# Side-chain replacements in a minibinder against an anticodon-binding domain-containing protein

The target was an anticodon-binding domain-containing protein from Alphaproteobacteria.

Target sequence: MTTASIIWPDAIAPFRAGILNLRQNDPATDKICDALHDKFDADCLYDDREERAGAKFAEADLMGHPWQIIVGPRGAAAGQVELKRRATGERFELSVEDALAKVLA

Starting binder sequence: GNHNGYSYEDDIEDGRQSVEAIKFILANGKPPPGLSKARVRKLIKTARFLLTISIKNKWPPAQIAMYRRLYEFLLRLAQ

Here is the predicted structure of the unmutated complex.
């Protein structure tokens, strides 16, 4: 079902990255997501609704952002995020700083 | 204790099922076989968000129109 897969090229993507908070109201998770949002400003979509993670993944998947930055509570406690490159399926576990550098490069 | 706290893997799989259903609808113009009313309600929420975000951020008109048609189709399925 390839005609329904929408992945934006970097050059024309409306948002470079989607930020997915996997544990709303967890202080460490929220803090990292807020910091990422501050750095990206309008170049990211941060879904801060109290919504199930699966729904957030589905929405991000269907919007086809080139990058997904996924922040869960265990990773957040360690200053780590998961970074996913949509076009290749590559996944990285990185510090916040390294994830930012990779997405903005 | 996980009796009311499902794993992220189950939740992510549920989201994948919604993605696959939407992909089927977009490709075929009709719902996949066996689509439950509970799934339709989830798809409406997803489509509403896609449409809302696309309009607010002035995405290409063709993309907005696609999300609008999807949303309206799902609303009719729920009737």
């Amino acid at each position: 079902m390839t005609t329904a897969s929408i992945i934006w090229p970097d050059a024309i993507a409306p948002f470079r990255a989607g930020i997915l908070n996997l544990r709303q109201n967890d202080p460490a998770t929220d803090k990292i997501c807020d910091a990422l949002h501050d750095k990206f400003d309008a170049d990211c979509l941060y879904d801060d609704r109290e919504e199930r993670a699966g729904a957030k993944f589905a929405e991000a998947d269907l919007m086809g952002h080139p990058w997904q930055i996924i922040v869960g509570p265990r990773g957040a406690a360690a200053g780590q995020v998961e970074l996913k490159r949509r076009a290749t399926g590559e996944r990285f576990e990185l510090s916040v700083e390294d994830a930012l550098a990779k997405v903005l490069a | 204790g996980n009796h009311n706290g499902y794993s992220y893997e189950d939740d992510i799989e549920d989201g994948r099922q919604s993605v696959e259903a939407i992909k089927f609808i977009l490709a075929n113009g009709k719902p996949p076989p066996g689509l439950s009313k509970a799934r339709v309600r989830k798809l409406i929420k997803t489509a509403r968000f896609l449409l809302t975000i696309s309009i607010k951020n002035k995405w290409p008109p063709a993309q907005i129109a696609m999300y609008r048609r999807l949303y309206e189709f799902l609303l009719r399925l729920a009737q």

All structures and binding outcomes described here were computed, and none was measured in an experiment.

## Binder helices 1 and 2 and the loop

The first variant combined V19Y in binder helix 1 with L50W in helix 2, and its predicted binding was far weaker than that of the starting design. Binder V19 had rested against target A58, D61 and L62, and binder L50 against E59, L62 and M63 of the same target helix. The variant could not be placed reliably on the target. Aromatic rings may have been too bulky for this meeting of helices, though neither replacement could be blamed alone. The starting design remained the running best.

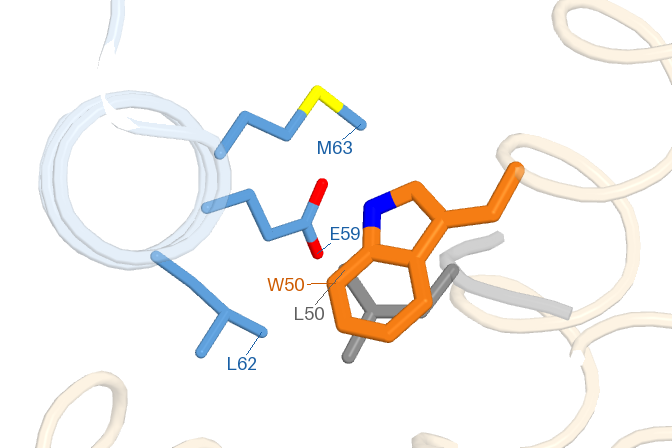
Binder L50W beside target E59, L62 and M63, with the old side chain in gray, the new one in orange and target residues in blue. These views use one predicted model apiece and draw its polar contacts as dashes; the description keeps to bonds found in a majority of the models.

I22L, in binder helix 1, lowered the predicted affinity. Isoleucine had packed against target L62, whereas leucine only grazed it, and binder Y8 also lost its contact with target A53. The two side chains are equal in size, but isoleucine branches at the beta carbon, next to the backbone, and leucine one carbon farther out. The loss therefore probably reflected shape.

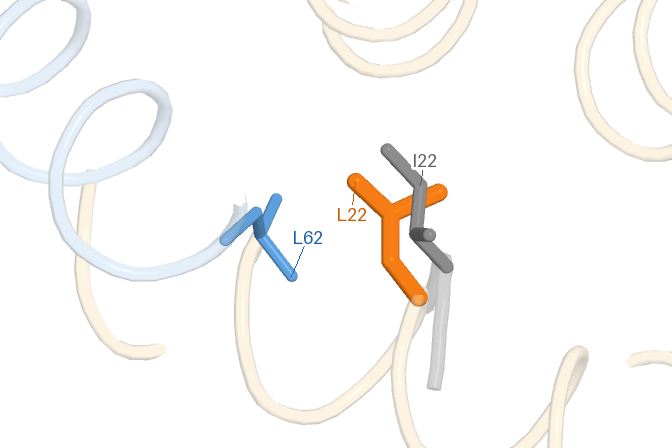
Binder I22L beside target L62.

Pairing A27I in helix 1 with W59K in the loop between helices 2 and 3 gave a much poorer predicted binder. Binder A27 had hardly reached target T3, but binder W59 had lain against target W8, P14, F15 and M63. No dependable bound structure emerged. Putting a charged lysine on that nonpolar patch seemed the likelier cause, although the pair did not separate the effects.

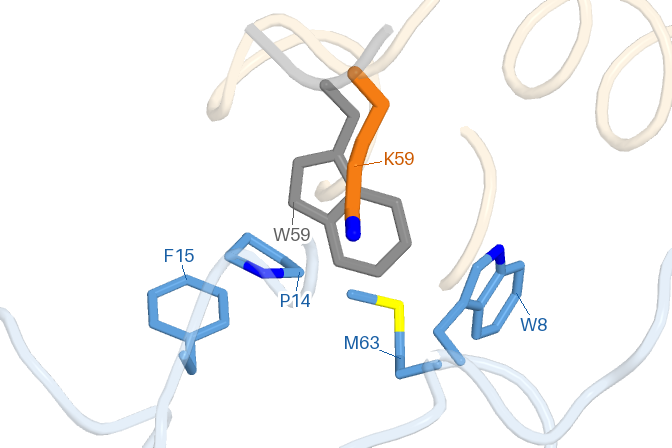
Binder W59K with target W8, P14, F15 and M63.

With A27E alone, predicted binding was essentially unchanged. The binder's glutamate brushed target M1, T3 and A4, where alanine had brushed T3, so this position apparently had room for a longer, charged side chain without gaining from it. Binder Y8 again lost target A53, suggesting that this loss alone did not explain the I22L result. A27E was not kept.

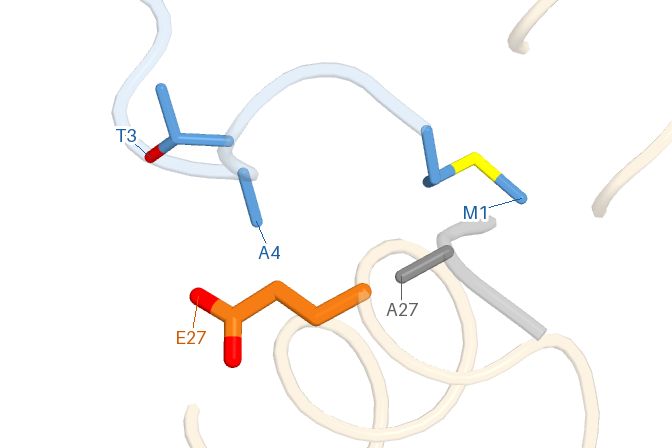
Binder A27E near target M1, T3 and A4.

Y8I, early in binder helix 1, came out about level with the running best in the prediction. Tyrosine had packed against target L22 and A53, while isoleucine made only glancing contact with target L22, R23 and P73. The ring's packing thus seemed to contribute little, a reminder that a visible contact need not be an important one. Tyrosine stayed.

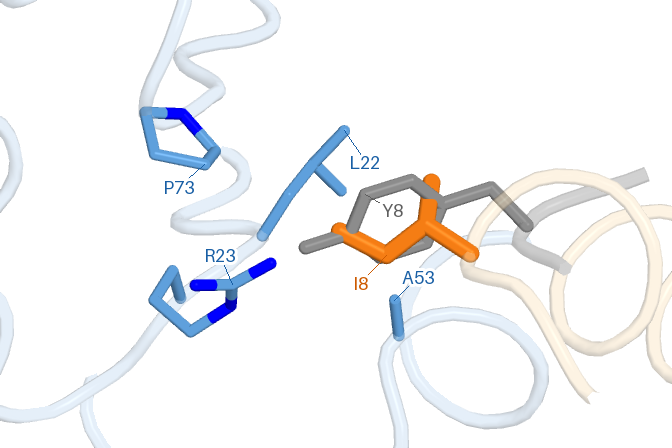
Binder Y8I with target L22, R23, A53 and P73.

The binder loop replacement W59N was predicted to destabilize the complex severely. Tryptophan had covered target W8, P14, F15 and M63, and with asparagine the binder found no convincing position. This time the effect belonged to a single replacement. A small polar amide was presumably a poor partner for aromatic rings, proline and methionine, which favor being buried against other nonpolar groups.

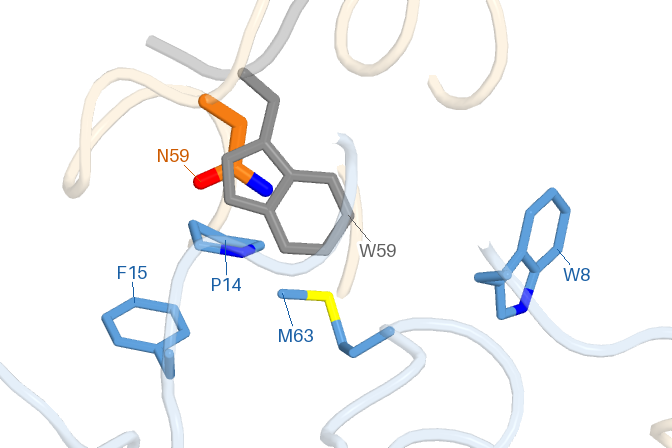
Binder W59N with target W8, P14, F15 and M63.

Predicted affinity was far lower with L50Y in binder helix 2. Leucine had fitted against target E59, L62 and M63, and the tyrosine variant gave no trustworthy arrangement from which to read new contacts. As with the earlier variant containing L50W, a plausible reading was that a large, rigid ring did not fit the space. The running best was still the starting design.

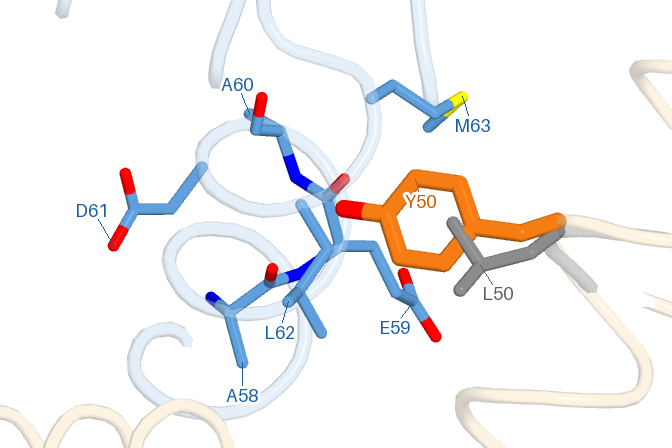
Binder L50Y, laid onto the earlier design's pose, beside target residues A58 to M63.

## Binder helix 3 and the end of helix 2

Q63R, in binder helix 3, made predicted binding much stronger. Glutamine had scarcely touched target I6. Arginine hydrogen-bonded to the backbone of target S5, I6 and M63 and packed against target I6 and W8. Elsewhere, binder K23 gained a salt bridge to target D61 and contact with target L62.

Arginine ends in a flat guanidinium group that can donate hydrogen bonds in several directions, and backbone carbonyl oxygens are natural acceptors. That geometry and its longer reach probably let it join parts of the target that glutamine could not. This variant became the running best.

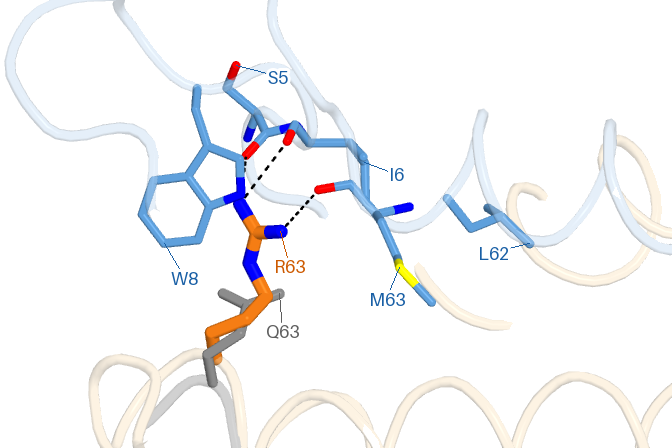
Binder Q63R among target S5, I6, W8, L62 and M63.

Adding N57Y, at the end of binder helix 2, raised the predicted affinity. Asparagine had packed against target F15, and tyrosine kept that contact while extending to target L45. Its ring likely covered this hydrophobic surface better than the short amide had. The gain came even though binder K23 lost its new contacts and binder V19 lost target D61, which argued that the K23 salt bridge was dispensable. The running best now carried Q63R and N57Y.

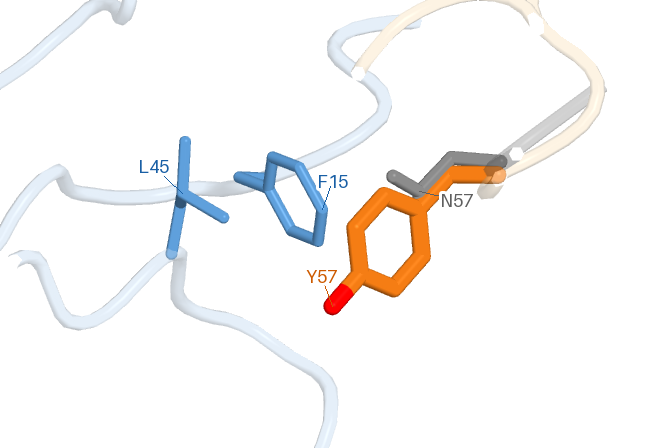
Binder N57Y beside target F15 and L45.

## Along the target surface from R49 to M63

The variant with I22R in binder helix 1 fell far behind in the prediction. Isoleucine had sat against target L62, and with arginine the bound arrangement was too uncertain to interpret. A long, charged side chain was probably ill suited to lie on a leucine, which offers nothing to replace the water that a charge sheds on burial.

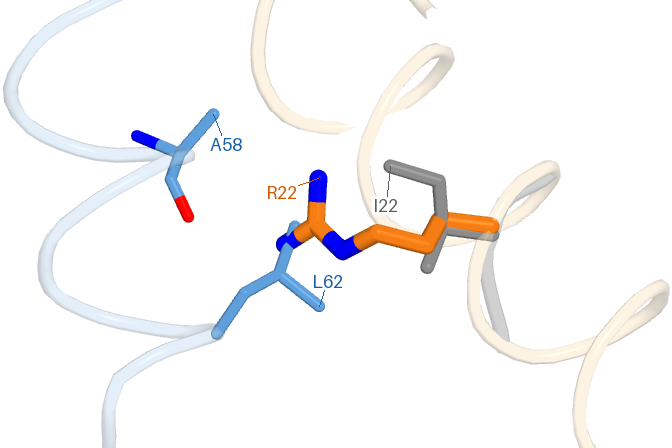
Binder I22R, overlaid on the earlier design's pose, with target A58 and L62.

F49N and L50Y, neighbors in binder helix 2, together made predicted binding far weaker. Binder F49 had packed against target R49, E59 and M63, alongside binder L50 on target E59, L62 and M63. No reliable complex was modelled. Because L50Y had been very damaging by itself, this variant said little about F49N, even though asparagine would be expected to cover less surface than phenylalanine.

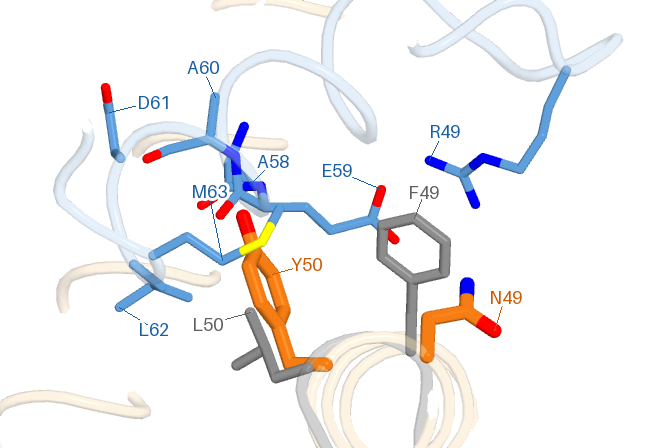
Binder L50Y and F49N, laid onto the earlier design's pose, with target R49 and A58 to M63.

D11Q with I22V, both in binder helix 1, left predicted affinity about where it was. Aspartate had packed against target R52, formed a salt bridge with it and hydrogen-bonded to the backbone of target A53 and G54. Glutamine gave up R52 but kept the backbone bonds and packed against A53 and G54. Binder Y8 gained packing on target L22 and a hydrogen bond to target E82, binder V19 regained target D61, and binder I12 lost target A53.

Valine, like isoleucine, packed against target L62. Both are beta-branched, unlike leucine and arginine, which fitted a preference for that shape at binder position 22. Opposing effects of the two replacements could have cancelled, however, and neither was carried forward.

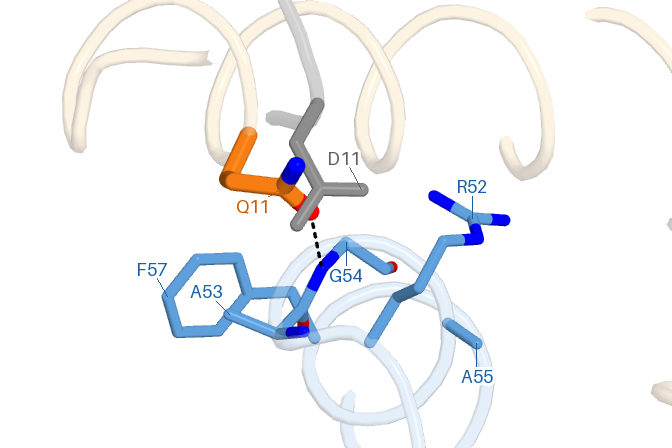
Binder D11Q with target R52, A53, G54, A55 and F57.

## Around the target's N-terminal segment

Y57I and R63M together produced a much poorer predicted binder than the running best. Isoleucine at binder position 57 held on to target F15 but did not reach target L45. Methionine at binder position 63 had no lasting contact, giving up arginine's backbone hydrogen bonds and its packing against target I6 and W8. Added contacts from binder Y8 to target L22 and binder V19 to target D61 did not compensate. Methionine's side chain cannot donate hydrogen bonds, which probably mattered, but both replacements may have contributed.

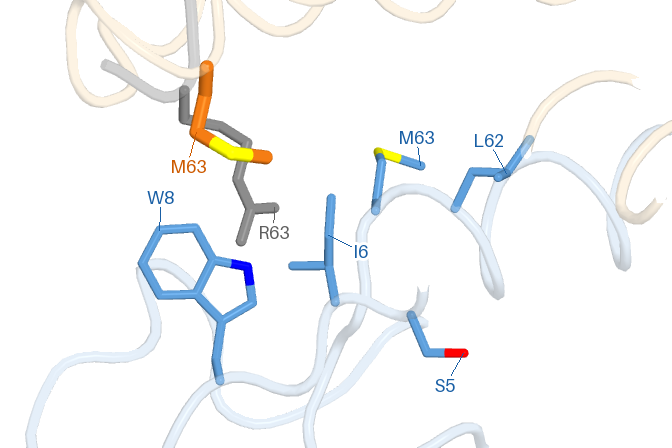
Binder R63M among target S5, I6, W8, L62 and M63.

A27G, near the end of binder helix 1, was predicted to destabilize the complex. Alanine had only skimmed target M1, and glycine only skimmed target I6. Binder I12 lost target A53, but binder Y8, K45 and T46 gained contacts with target L22, E51 and E59, respectively, so the contacts did not readily explain the result. Glycine's flexibility may have loosened the helix, which would fit the tolerance of helix-friendly glutamate here. Alanine was retained.

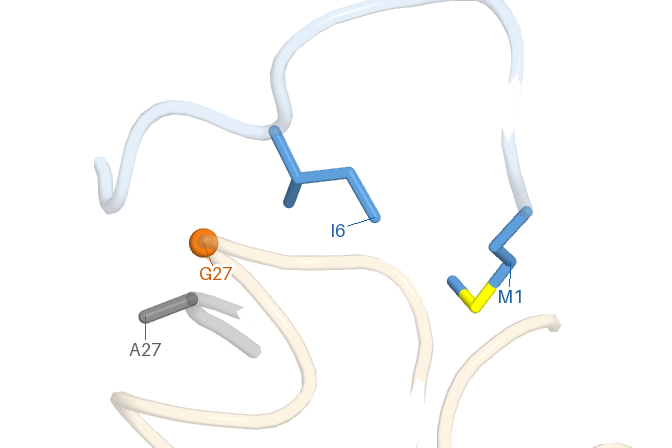
Binder A27G near target M1 and I6.

Combining D14N in binder helix 1 with R63E in helix 3 sharply lowered the predicted affinity. Binder D14 had formed a salt bridge with target R52, whereas neutral asparagine kept no consistent contact. Glutamate at binder position 63 still packed against target W8 but made none of arginine's hydrogen bonds. A carboxylate accepts hydrogen bonds, so it was probably mismatched with backbone carbonyls. The share due to each replacement was unresolved, and neither was kept.

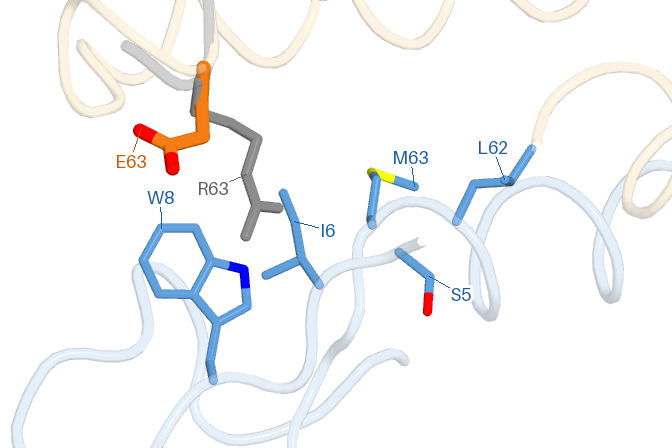
Binder R63E among target S5, I6, W8, L62 and M63.

W59L, in the binder loop, made no clear difference to predicted binding. Tryptophan in the running best contacted target W8, P14, F15, M63 and H65, while leucine reached only P14 and F15. Binder F49 lost target M63 and binder R63 lost target W8, while binder V19 gained target D61 and binder K45 formed a salt bridge with target E51. Set beside the asparagine and lysine variants, this suggested that nonpolar character mattered more than the ring itself. Those variants lacked binder R63 and Y57, though, so the surrounding interface may also have become more forgiving. Tryptophan stayed.

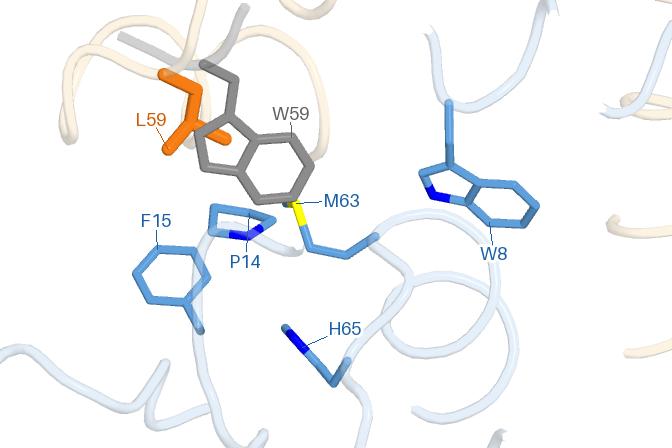
Binder W59L with target W8, P14, F15, M63 and H65.

## The target helix near F57 and E59

The variant with I12V in binder helix 1 and T46H in helix 2 came out ahead in the prediction. Valine kept isoleucine's packing against target F57 but not against target A53. Threonine had made only slight contact with target E59 and L62, whereas histidine packed against target A55 and E59 and hydrogen-bonded to E59. An imidazole ring reaches farther than threonine and can donate a hydrogen bond to glutamate, making T46H a plausible contributor, but neither replacement was tested alone. Both entered the running best.

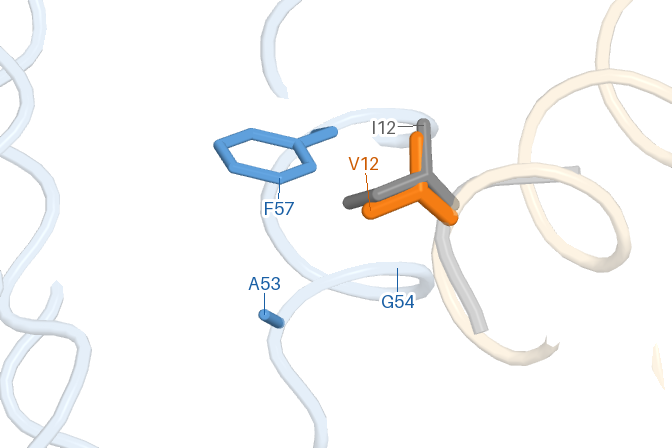
Binder I12V beside target A53, G54 and F57.

## The whole interface

The best design overall carried I12V, T46H, N57Y and Q63R. Its predicted binding was far stronger than that of the start, and its interface was modelled with confidence.

Final binder sequence: GNHNGYSYEDDVEDGRQSVEAIKFILANGKPPPGLSKARVRKLIKHARFLLTISIKYKWPPARIAMYRRLYEFLLRLAQ

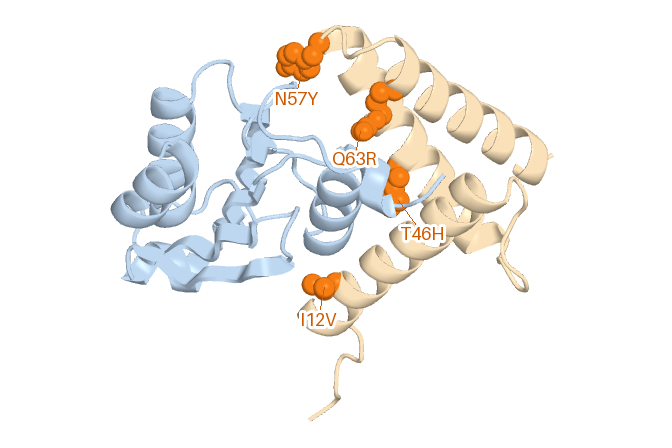
The final complex, with the target in pale blue, the binder in pale orange and side chains that differ from the start as orange spheres.

The predictions favored a closely fitted nonpolar face against the target helix bearing A58, L62 and M63. On the binder, that meant leucine at 50 and a beta-branched residue at 22, accompanied by V19, F49 and I53, whose separate contributions were not isolated. Beside this core, they favored tyrosine at binder position 57, spanning target F15 and L45, and a hydrophobic residue at binder position 59, either tryptophan or leucine, against target P14 and F15.

Among polar contacts, the clearest predicted preference was for arginine at binder position 63, hydrogen-bonding to the target backbone at I6 and M63. Binder D11 and Y67 also bonded to the target backbone, and binder H46, facing target E59, was favored in combination with binder V12. Binder positions 8 and 27 allowed some latitude.

The choices that the predictions disfavored in the binder were large aromatics at 50, leucine or arginine at 22, polar or charged residues at 59, glycine at 27, and combinations that removed the arginine at 63.